Biochemist: The target is a bacterial glyoxalase/bleomycin resistance protein/dioxygenase, with this sequence: MEHQDKSINYIEFPLLKTEETKSFYGSVFGWLFEDWGPNYISFSGAGVEGGFNGESGTPVQAPGVLVVLYAKDLAGTLATVREAGGKILQEIYSFPGGQRFHFADPNGNELAVWTEASS

The starting design is a 72-residue minibinder: GAEELLRRTRELMRKARGLRDEEKREEILMVLGKIRRQLESGEASADPKKMNIAMHVFERMRQLYERAYRAQ

Predicted structure:
């Protein structure tokens, strides 16, 4: 096993709604979850391992750390987020590097998804 | 590595059995038990992602133990 020096190695999010969180990220992004007691779930398949921690009880509030995910089909991903119960906070917009939208997950954590400029 | 994490997991489980807070004791032992089983079966050491998760979850339990211990 080899960790990359000075890289992001693990990410923890606040957790409020355990089953909804697993269903949302599993169906929309294909993340894989394991339960670790009543207050924690871990995930993989996101490019980095991480967890959702219910012991804090309070979601990350803006302005906080913004996790930006990548998706080749941005419009399709937005539709899937909406269908899975996520809340679209900002619709798709363009910037010099590509396109992006923002959503709130079931816990209220804000994330974004981006894709390359393909116009 | 895996041998060291397993040794530390077993040691923390022994300590956790002495916690007076029943709810915290049960949570810590349940979670550490899962880590121990994944290490003993070879499942965690065979998958770097599972090993990484186990290390971070172990540290979360160690910190929970310390907080529960100080509170009693």
């Amino acid at each position: 096993m080899e960790h990359q020096d000075k890289s992001i190695n693990y990410i923890e999010f606040p957790l409020l709604k355990t089953e909804e969180t697993k269903s949302f990220y599993g169906s929309v992004f294909g993340w894989l979850f394991e339960d670790w007691g009543p207050n924690y779930i871990s995930f993989s398949g996101a490019g980095v391992e991480g967890g959702f921690n219910g012991e804090s009880g309070t979601p990350v509030q803006a302005p906080g750390v913004l996790v930006v995910l990548y998706a080749k089909d941005l419009a399709g991903t937005l539709a899937t987020v909406r269908e899975a119960g996520g809340k679209i906070l900002q619709e798709i917009y363009s910037f010099p590097g590509g396109q992006r939208f923002h959503f709130a997950d079931p816990n209220g954590n804000e994330l974004a998804v981006w894709t390359e400029a393909s116009s | 590595g895996a041998e060291e994490l397993l040794r530390r997991t077993r040691e923390l489980m022994r300590k956790a059995r002495g916690l007076r807070d029943e709810e915290k004791r049960e949570e810590i032992l349940m979670v550490l038990g899962k880590i121990r089983r994944q290490l003993e079966s070879g499942e965690a050491s065979a998958d770097p992602k599972k090993m990484n998760i186990a290390m971070h979850v172990f540290e979360r339990m160690r910190q929970l133990y310390e907080r529960a211990y100080r509170a009693q």

How does it sit?

Structural biologist: All the structures and binding effects here come from computation, with no laboratory measurement behind them. The binder lays helices 2 and 3 across the target's strands and neighbouring loops. Its V31, K34, I35, I53 and V57 gather around target W36. Binder K34, Q38 and K50 make polar contacts with target E34, while binder R60 and R67 form salt bridges with target E55.

Biochemist: Does I35K, in helix 2, leave binding unchanged?

Structural biologist: No, predicted binding goes down. Lysine still lies against target W36, as isoleucine does, but a charged group probably suits that aromatic surface less well. The starting design remains the parent sequence.

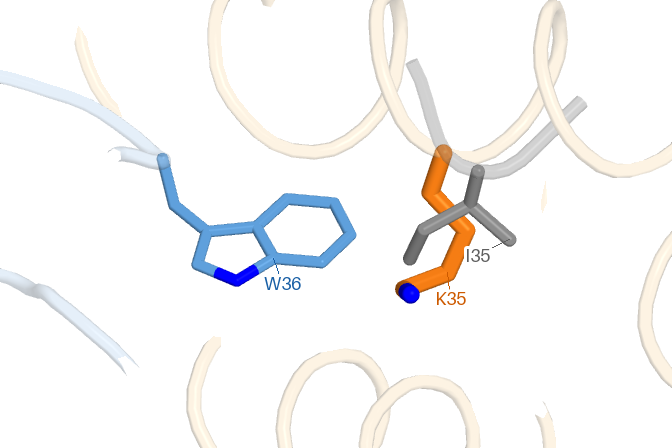
Binder swap I35K beside target W36, with the old side chain gray, the new one orange and target residues blue. These views use one predicted model apiece and draw its polar contacts as dashes; the text goes by what most predictions agree on, which may be fewer bonds.

Biochemist: Is it true that M61F, in helix 3, would leave binding unaffected?

Structural biologist: No, binding is predicted to rise. Methionine has no consistent contact with the target, whereas phenylalanine rests against target Y40, plausibly adding useful aromatic packing. Binder E27 also gains a hydrogen bond to target N39. This variant becomes the parent sequence.

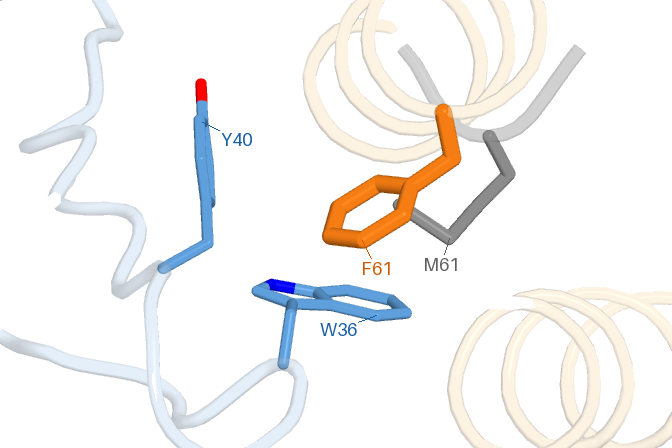
Binder swap M61F with target W36 and Y40.

Biochemist: Would you keep the K49R variant or drop it?

Structural biologist: Either way; predicted binding hardly shifts. Both long, positive side chains lean on target E49 from helix 3, so the parent sequence retains lysine.

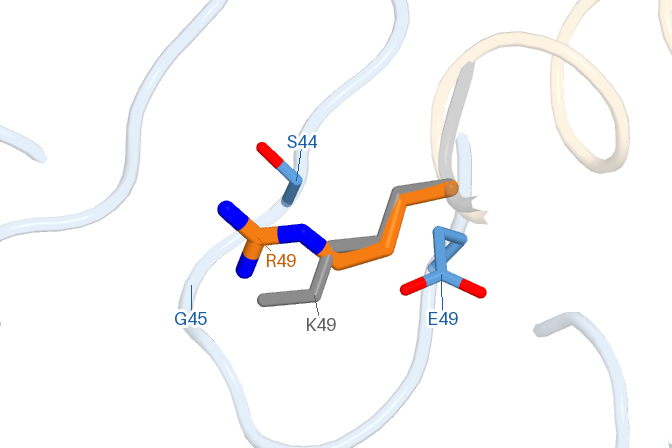
Binder swap K49R with target S44, G45 and E49.

Biochemist: Does R60A, also in helix 3, leave binding unchanged?

Structural biologist: No, modelled binding goes up, and A60 carries forward. Arginine forms salt bridges with target E12 and E55, hydrogen-bonds to target N53 and lies against target Y40; alanine only grazes this patch. Target E55 trades its salt bridge with binder R67 for one with binder K24. The lost contacts don't explain the gain, though fitting a bulky, charged residue here may cost more than it returns.

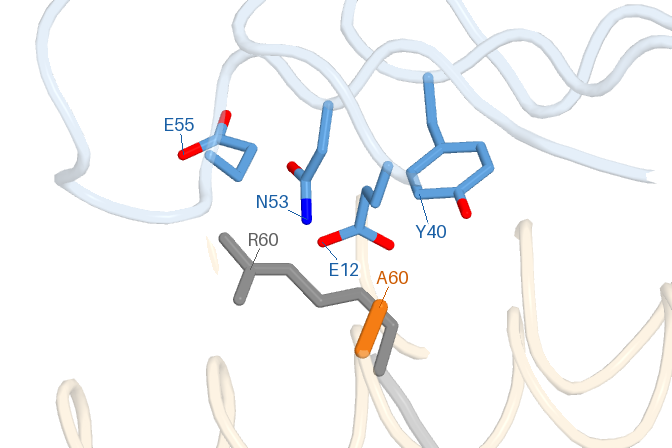
Binder swap R60A with target E12, Y40, N53 and E55.

Biochemist: Is it true that going back with F61M would leave binding unaffected?

Structural biologist: Yes, essentially unaffected in the prediction, although methionine only brushes target Y40. Phenylalanine's advantage may depend on its neighbours, since position 60 is now alanine. F61 stays.

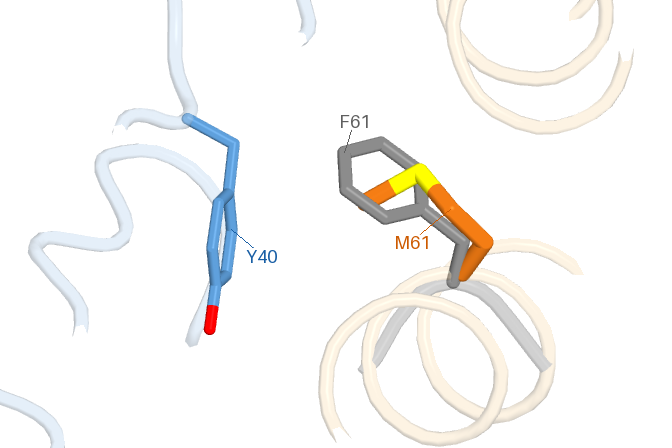
Binder swap F61M beside target Y40.

Biochemist: Would you keep R67H or drop it?

Structural biologist: Drop it; predicted binding suffers. From far along helix 3, arginine hydrogen-bonds to the backbone of target E55 and touches target S56. Histidine holds neither contact, probably because it is too short to reach that loop.

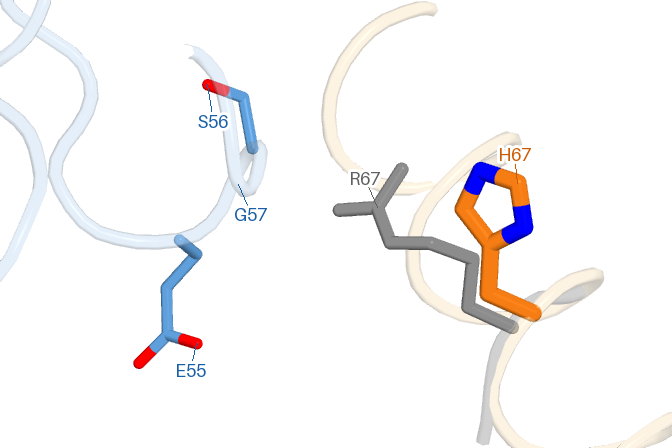
Binder swap R67H with target E55, S56 and G57.

Biochemist: Does E27Q, in helix 2, leave binding unchanged?

Structural biologist: Yes, about unchanged as modelled. Glutamate hydrogen-bonds to target N39 but sits near the like charge of target E55. Glutamine removes that repulsion and bonds to E55 instead, perhaps an even trade. The parent sequence keeps E27.

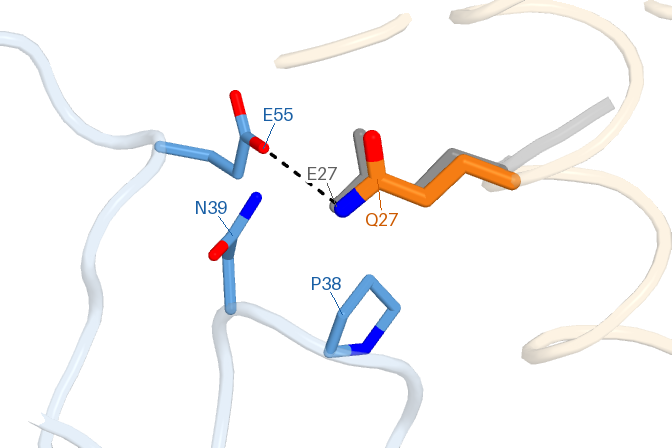
Binder swap E27Q with target P38, N39 and E55.

Biochemist: Is it true that K34Y and I53G together would leave binding unaffected?

Structural biologist: No, predicted binding drops sharply, so neither is kept. In helix 2, tyrosine still touches target W36 and hydrogen-bonds to target E34, but loses lysine's salt bridge there and its bond to the target D35 backbone. In helix 3, glycine gives up nearly all of isoleucine's packing against target W36, S42 and E49, and may weaken the helix. Either swap could be responsible, or both.

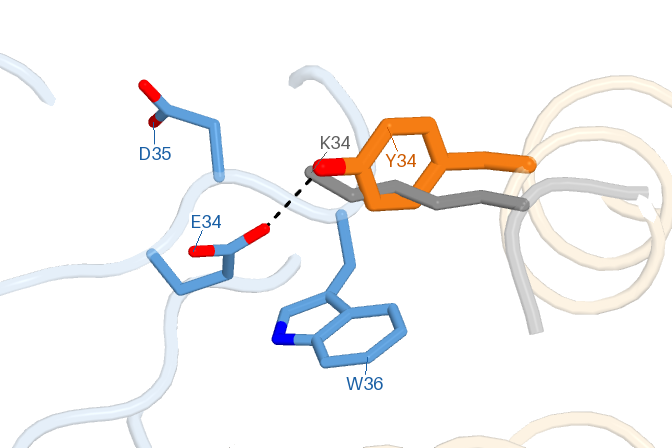
Binder swap K34Y with target E34, D35 and W36.

Biochemist: Would you keep the L64Q variant or drop it?

Structural biologist: Either way; computed binding stays about level. Both side chains rest on target E55 from helix 3, suggesting that this contact needn't be hydrophobic. Leucine stays.

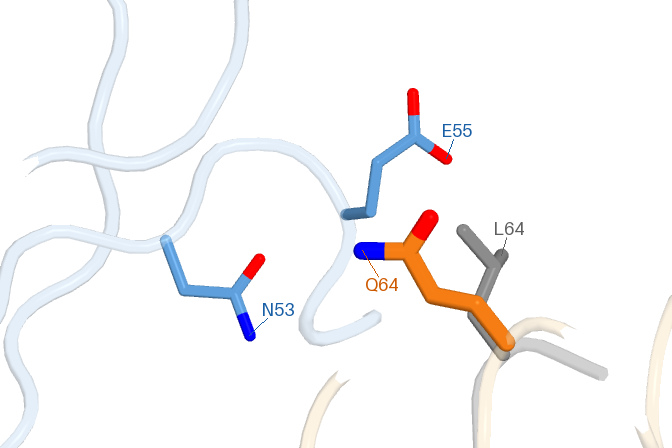
Binder swap L64Q with target N53 and E55.

Biochemist: Does combining F61M with R67H leave binding unchanged?

Structural biologist: No, predicted binding goes down, and the parent sequence stands. Methionine again skims target Y40, and histidine lets go of target E55 and S56. Given how each swap fares alone, R67H is the likelier cause.

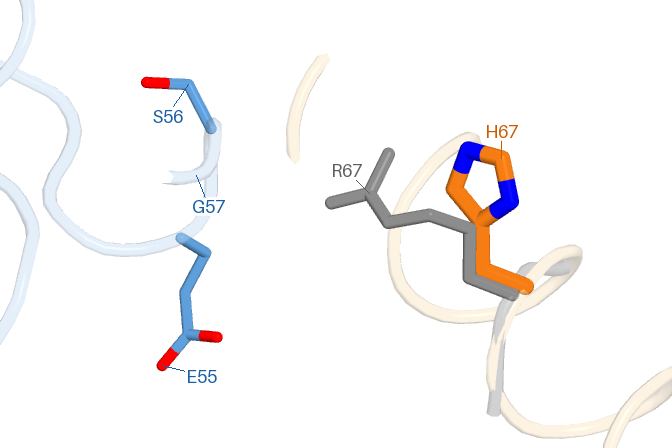
Binder swap R67H, from the paired variant, with target E55, S56 and G57.

Biochemist: Is it true that N52L, in helix 3, would leave binding unaffected?

Structural biologist: No, binding is expected to drop. Asparagine hydrogen-bonds to target N9, including its backbone, and to target E49. Leucine touches target H3, Y10 and E49, but its side chain cannot form such bonds, and binder H56 loses its own bond to N9. This corner seems to need a polar partner, so N52 stays.

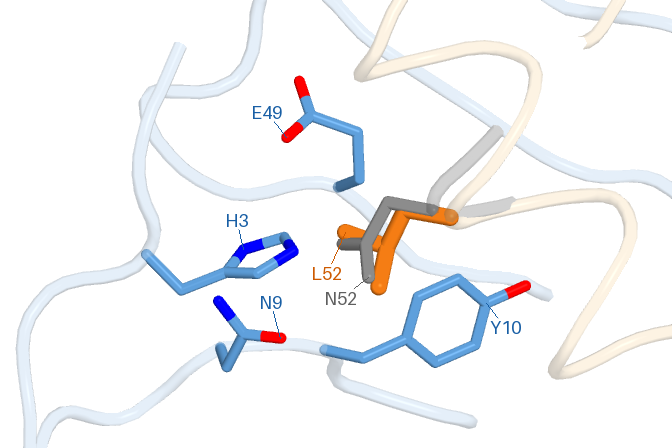
Binder swap N52L with target H3, N9, Y10 and E49.

Biochemist: Would you keep F61Y or drop it?

Structural biologist: Keep it; predicted binding improves, giving a new parent sequence. Both rings lie against target Y40, and the added hydroxyl shows no hydrogen bond to the target. Binder E27 picks up contact with target P38 and N39, and binder Q38 with target W36. The fit may be subtly better, but the cause is unclear.

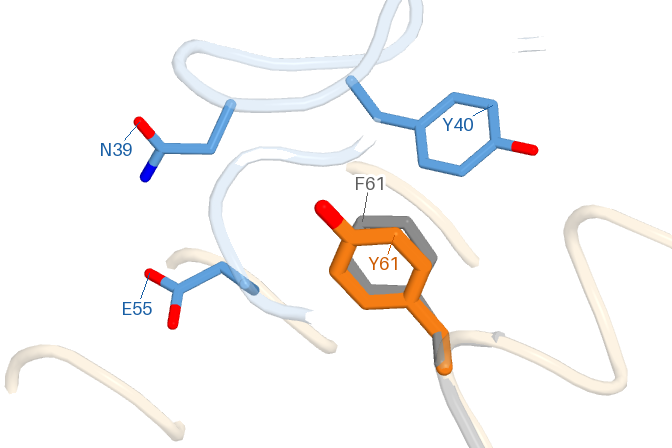
Binder swap F61Y with target N39, Y40 and E55.

Biochemist: Does I53W leave binding unchanged?

Structural biologist: No, modelled binding falls steeply, so isoleucine stays. Tryptophan retains target W36 and S42, loses target E49, and spreads onto target E34, F43 and S44, even hydrogen-bonding to the F43 backbone. That broader contact doesn't account for the fall; the ring may be too bulky to sit here without strain.

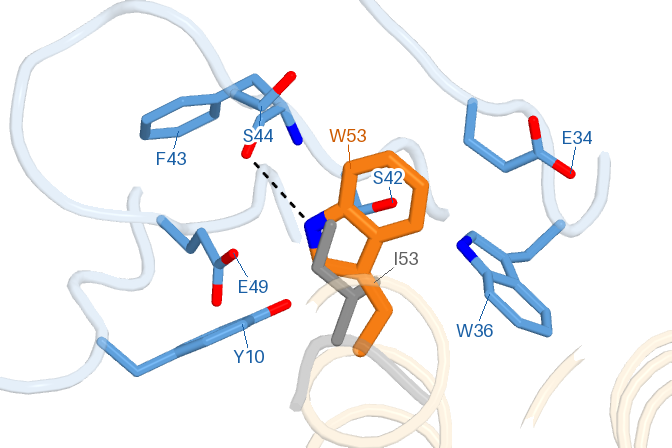
Binder swap I53W with target Y10, E34, W36, S42, F43, S44 and E49.

Biochemist: Is it true that E27R would leave binding unaffected?

Structural biologist: Yes, essentially unaffected as computed. Arginine replaces repulsion from target E55 with a salt bridge, and binder Y61 gains a hydrogen bond to E55. However, the bond to target N39 and binder K24's salt bridge to E55 disappear, which may cancel the benefit. The parent sequence stands.

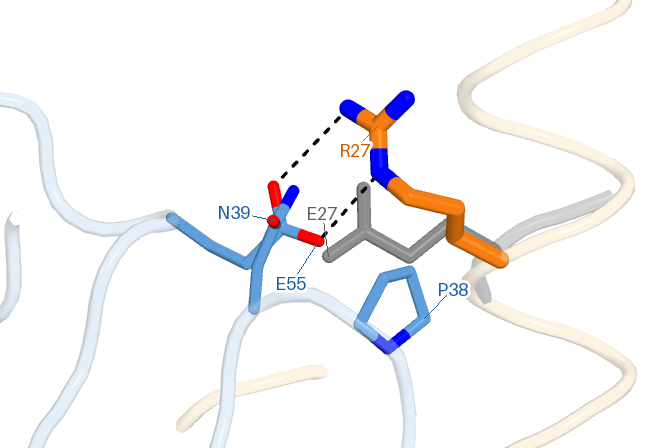
Binder swap E27R with target P38, N39 and E55.

Biochemist: Would you keep the I35M variant or drop it?

Structural biologist: Either way; predicted binding scarcely moves, and I35 remains. Methionine covers target W36 as isoleucine does. Together with the lysine result, that suggests hydrophobic character matters more here than exact shape.

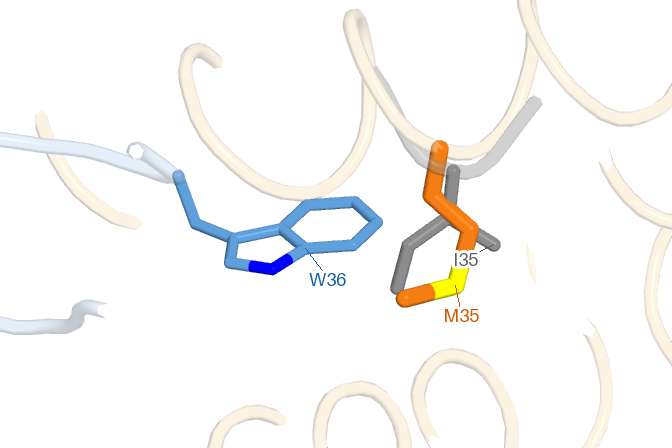
Binder swap I35M beside target W36.

Biochemist: Does I35Y with A60G leave binding unchanged?

Structural biologist: No, predicted binding goes down, and both are discarded. Tyrosine makes only glancing contact with target W36, and binder I53 slips off that ring too. Glycine loses alanine's faint contact with target E12, Y40 and N53, and may loosen helix 3. Neither swap is seen alone, so their effects can't be separated.

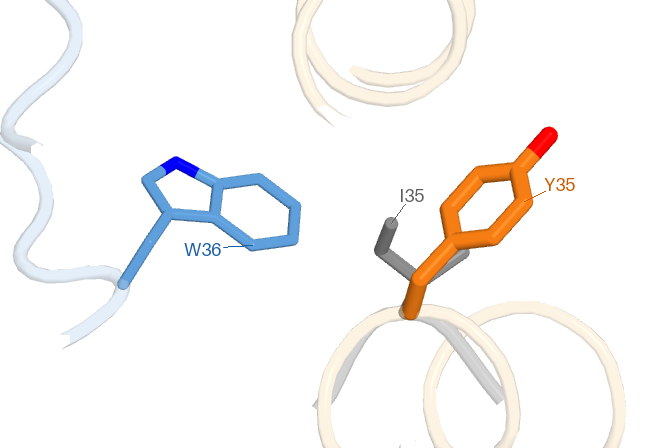
Binder swap I35Y beside target W36.

Biochemist: Is it true that Q38V, in helix 2, would leave binding unaffected?

Structural biologist: Yes, essentially unaffected in the model. Valine preserves the contact with target W36 but loses the hydrogen bond to target E34, while binder K50 comes to rest against both. That bond appears dispensable, though the parent sequence keeps Q38.

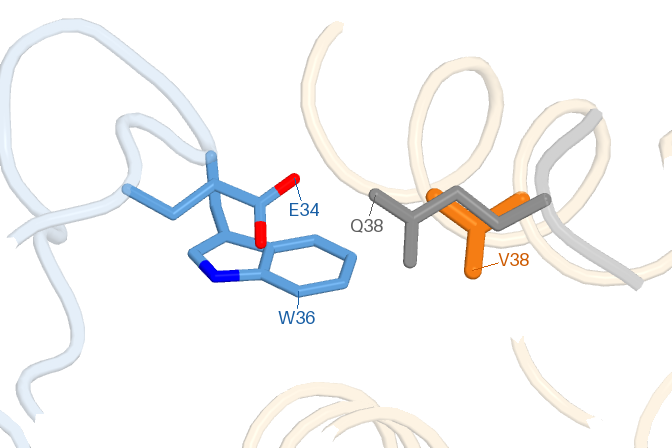
Binder swap Q38V with target E34 and W36.

Biochemist: Would you keep E27R paired with K49V, or drop the pair?

Structural biologist: Keep it; predicted binding improves, and both enter the parent sequence. Arginine again takes over binder K24's salt bridge to target E55, with binder Y61 hydrogen-bonding alongside. Valine touches target E49 as lysine does, and binder A60 settles against target Y40. E27R alone makes little difference, so valine may help by itself or only in combination; the contacts don't say which.

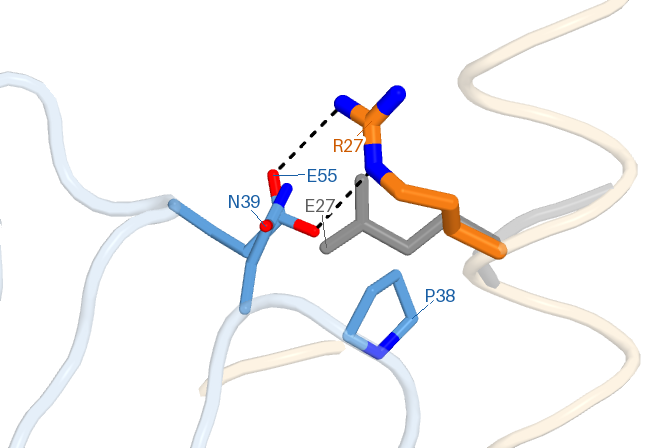
Binder swap E27R, from the paired variant, with target P38, N39 and E55.

Biochemist: Does R27W leave binding unchanged?

Structural biologist: No, computed binding goes down, so arginine stays. Tryptophan still lies against target P38 and E55 but forms no salt bridge. Binder Y61 also leaves E55, bonding to the target W36 backbone instead. A bulky ring probably suits this acidic spot less well than a flexible, polar side chain.

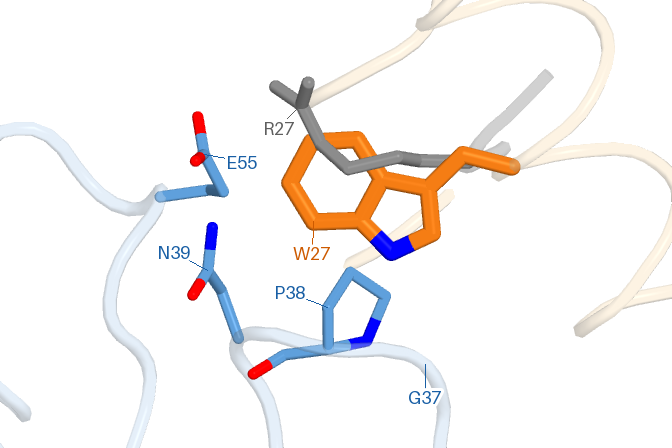
Binder swap R27W with target G37, P38, N39 and E55.

Biochemist: Which design comes out best overall?

Structural biologist: The one carrying E27R, K49V, R60A and M61Y. It is predicted to bind far better than the starting design, and its modelled interface is confident. Its sequence is: GAEELLRRTRELMRKARGLRDEEKRERILMVLGKIRRQLESGEASADPVKMNIAMHVFEAYRQLYERAYRAQ

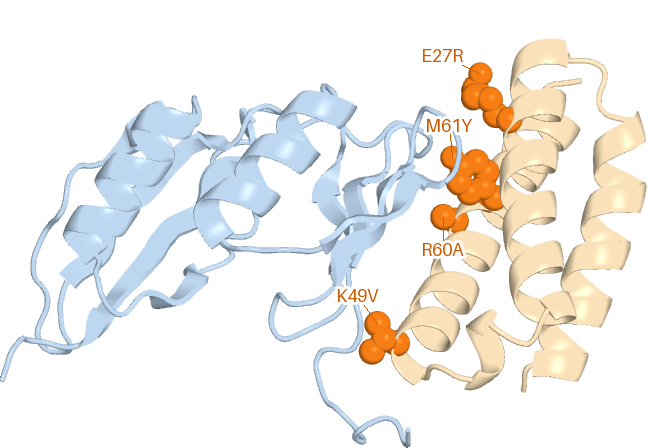
The final complex, with the target pale blue, the binder pale orange and side chains that differ from the start as orange spheres.

Biochemist: What does this target want from a binder?

Structural biologist: The predictions favor hydrophobic cover for target W36 from binder V31, I35, I53 and V57, with methionine also acceptable at 35. Beside target Y40, they favor a small alanine at binder position 60 and tyrosine at 61.

Around that core, they favor binder N52 bonding to target N9 and E49, and binder R67 reaching the target E55 backbone. Binder K34 pairs with target E34, though its contribution is never isolated. Arginine at binder position 27 meets target E55, but shows a gain only alongside V49. Binder positions 38 and 64 accept polar or hydrophobic residues.

The predictions argue against lysine at 35, tryptophan at 27 or 53, leucine at 52, arginine at 60 and histidine at 67. Both pairs that put glycine into helix 3 also fare worse, although glycine's share is unknown.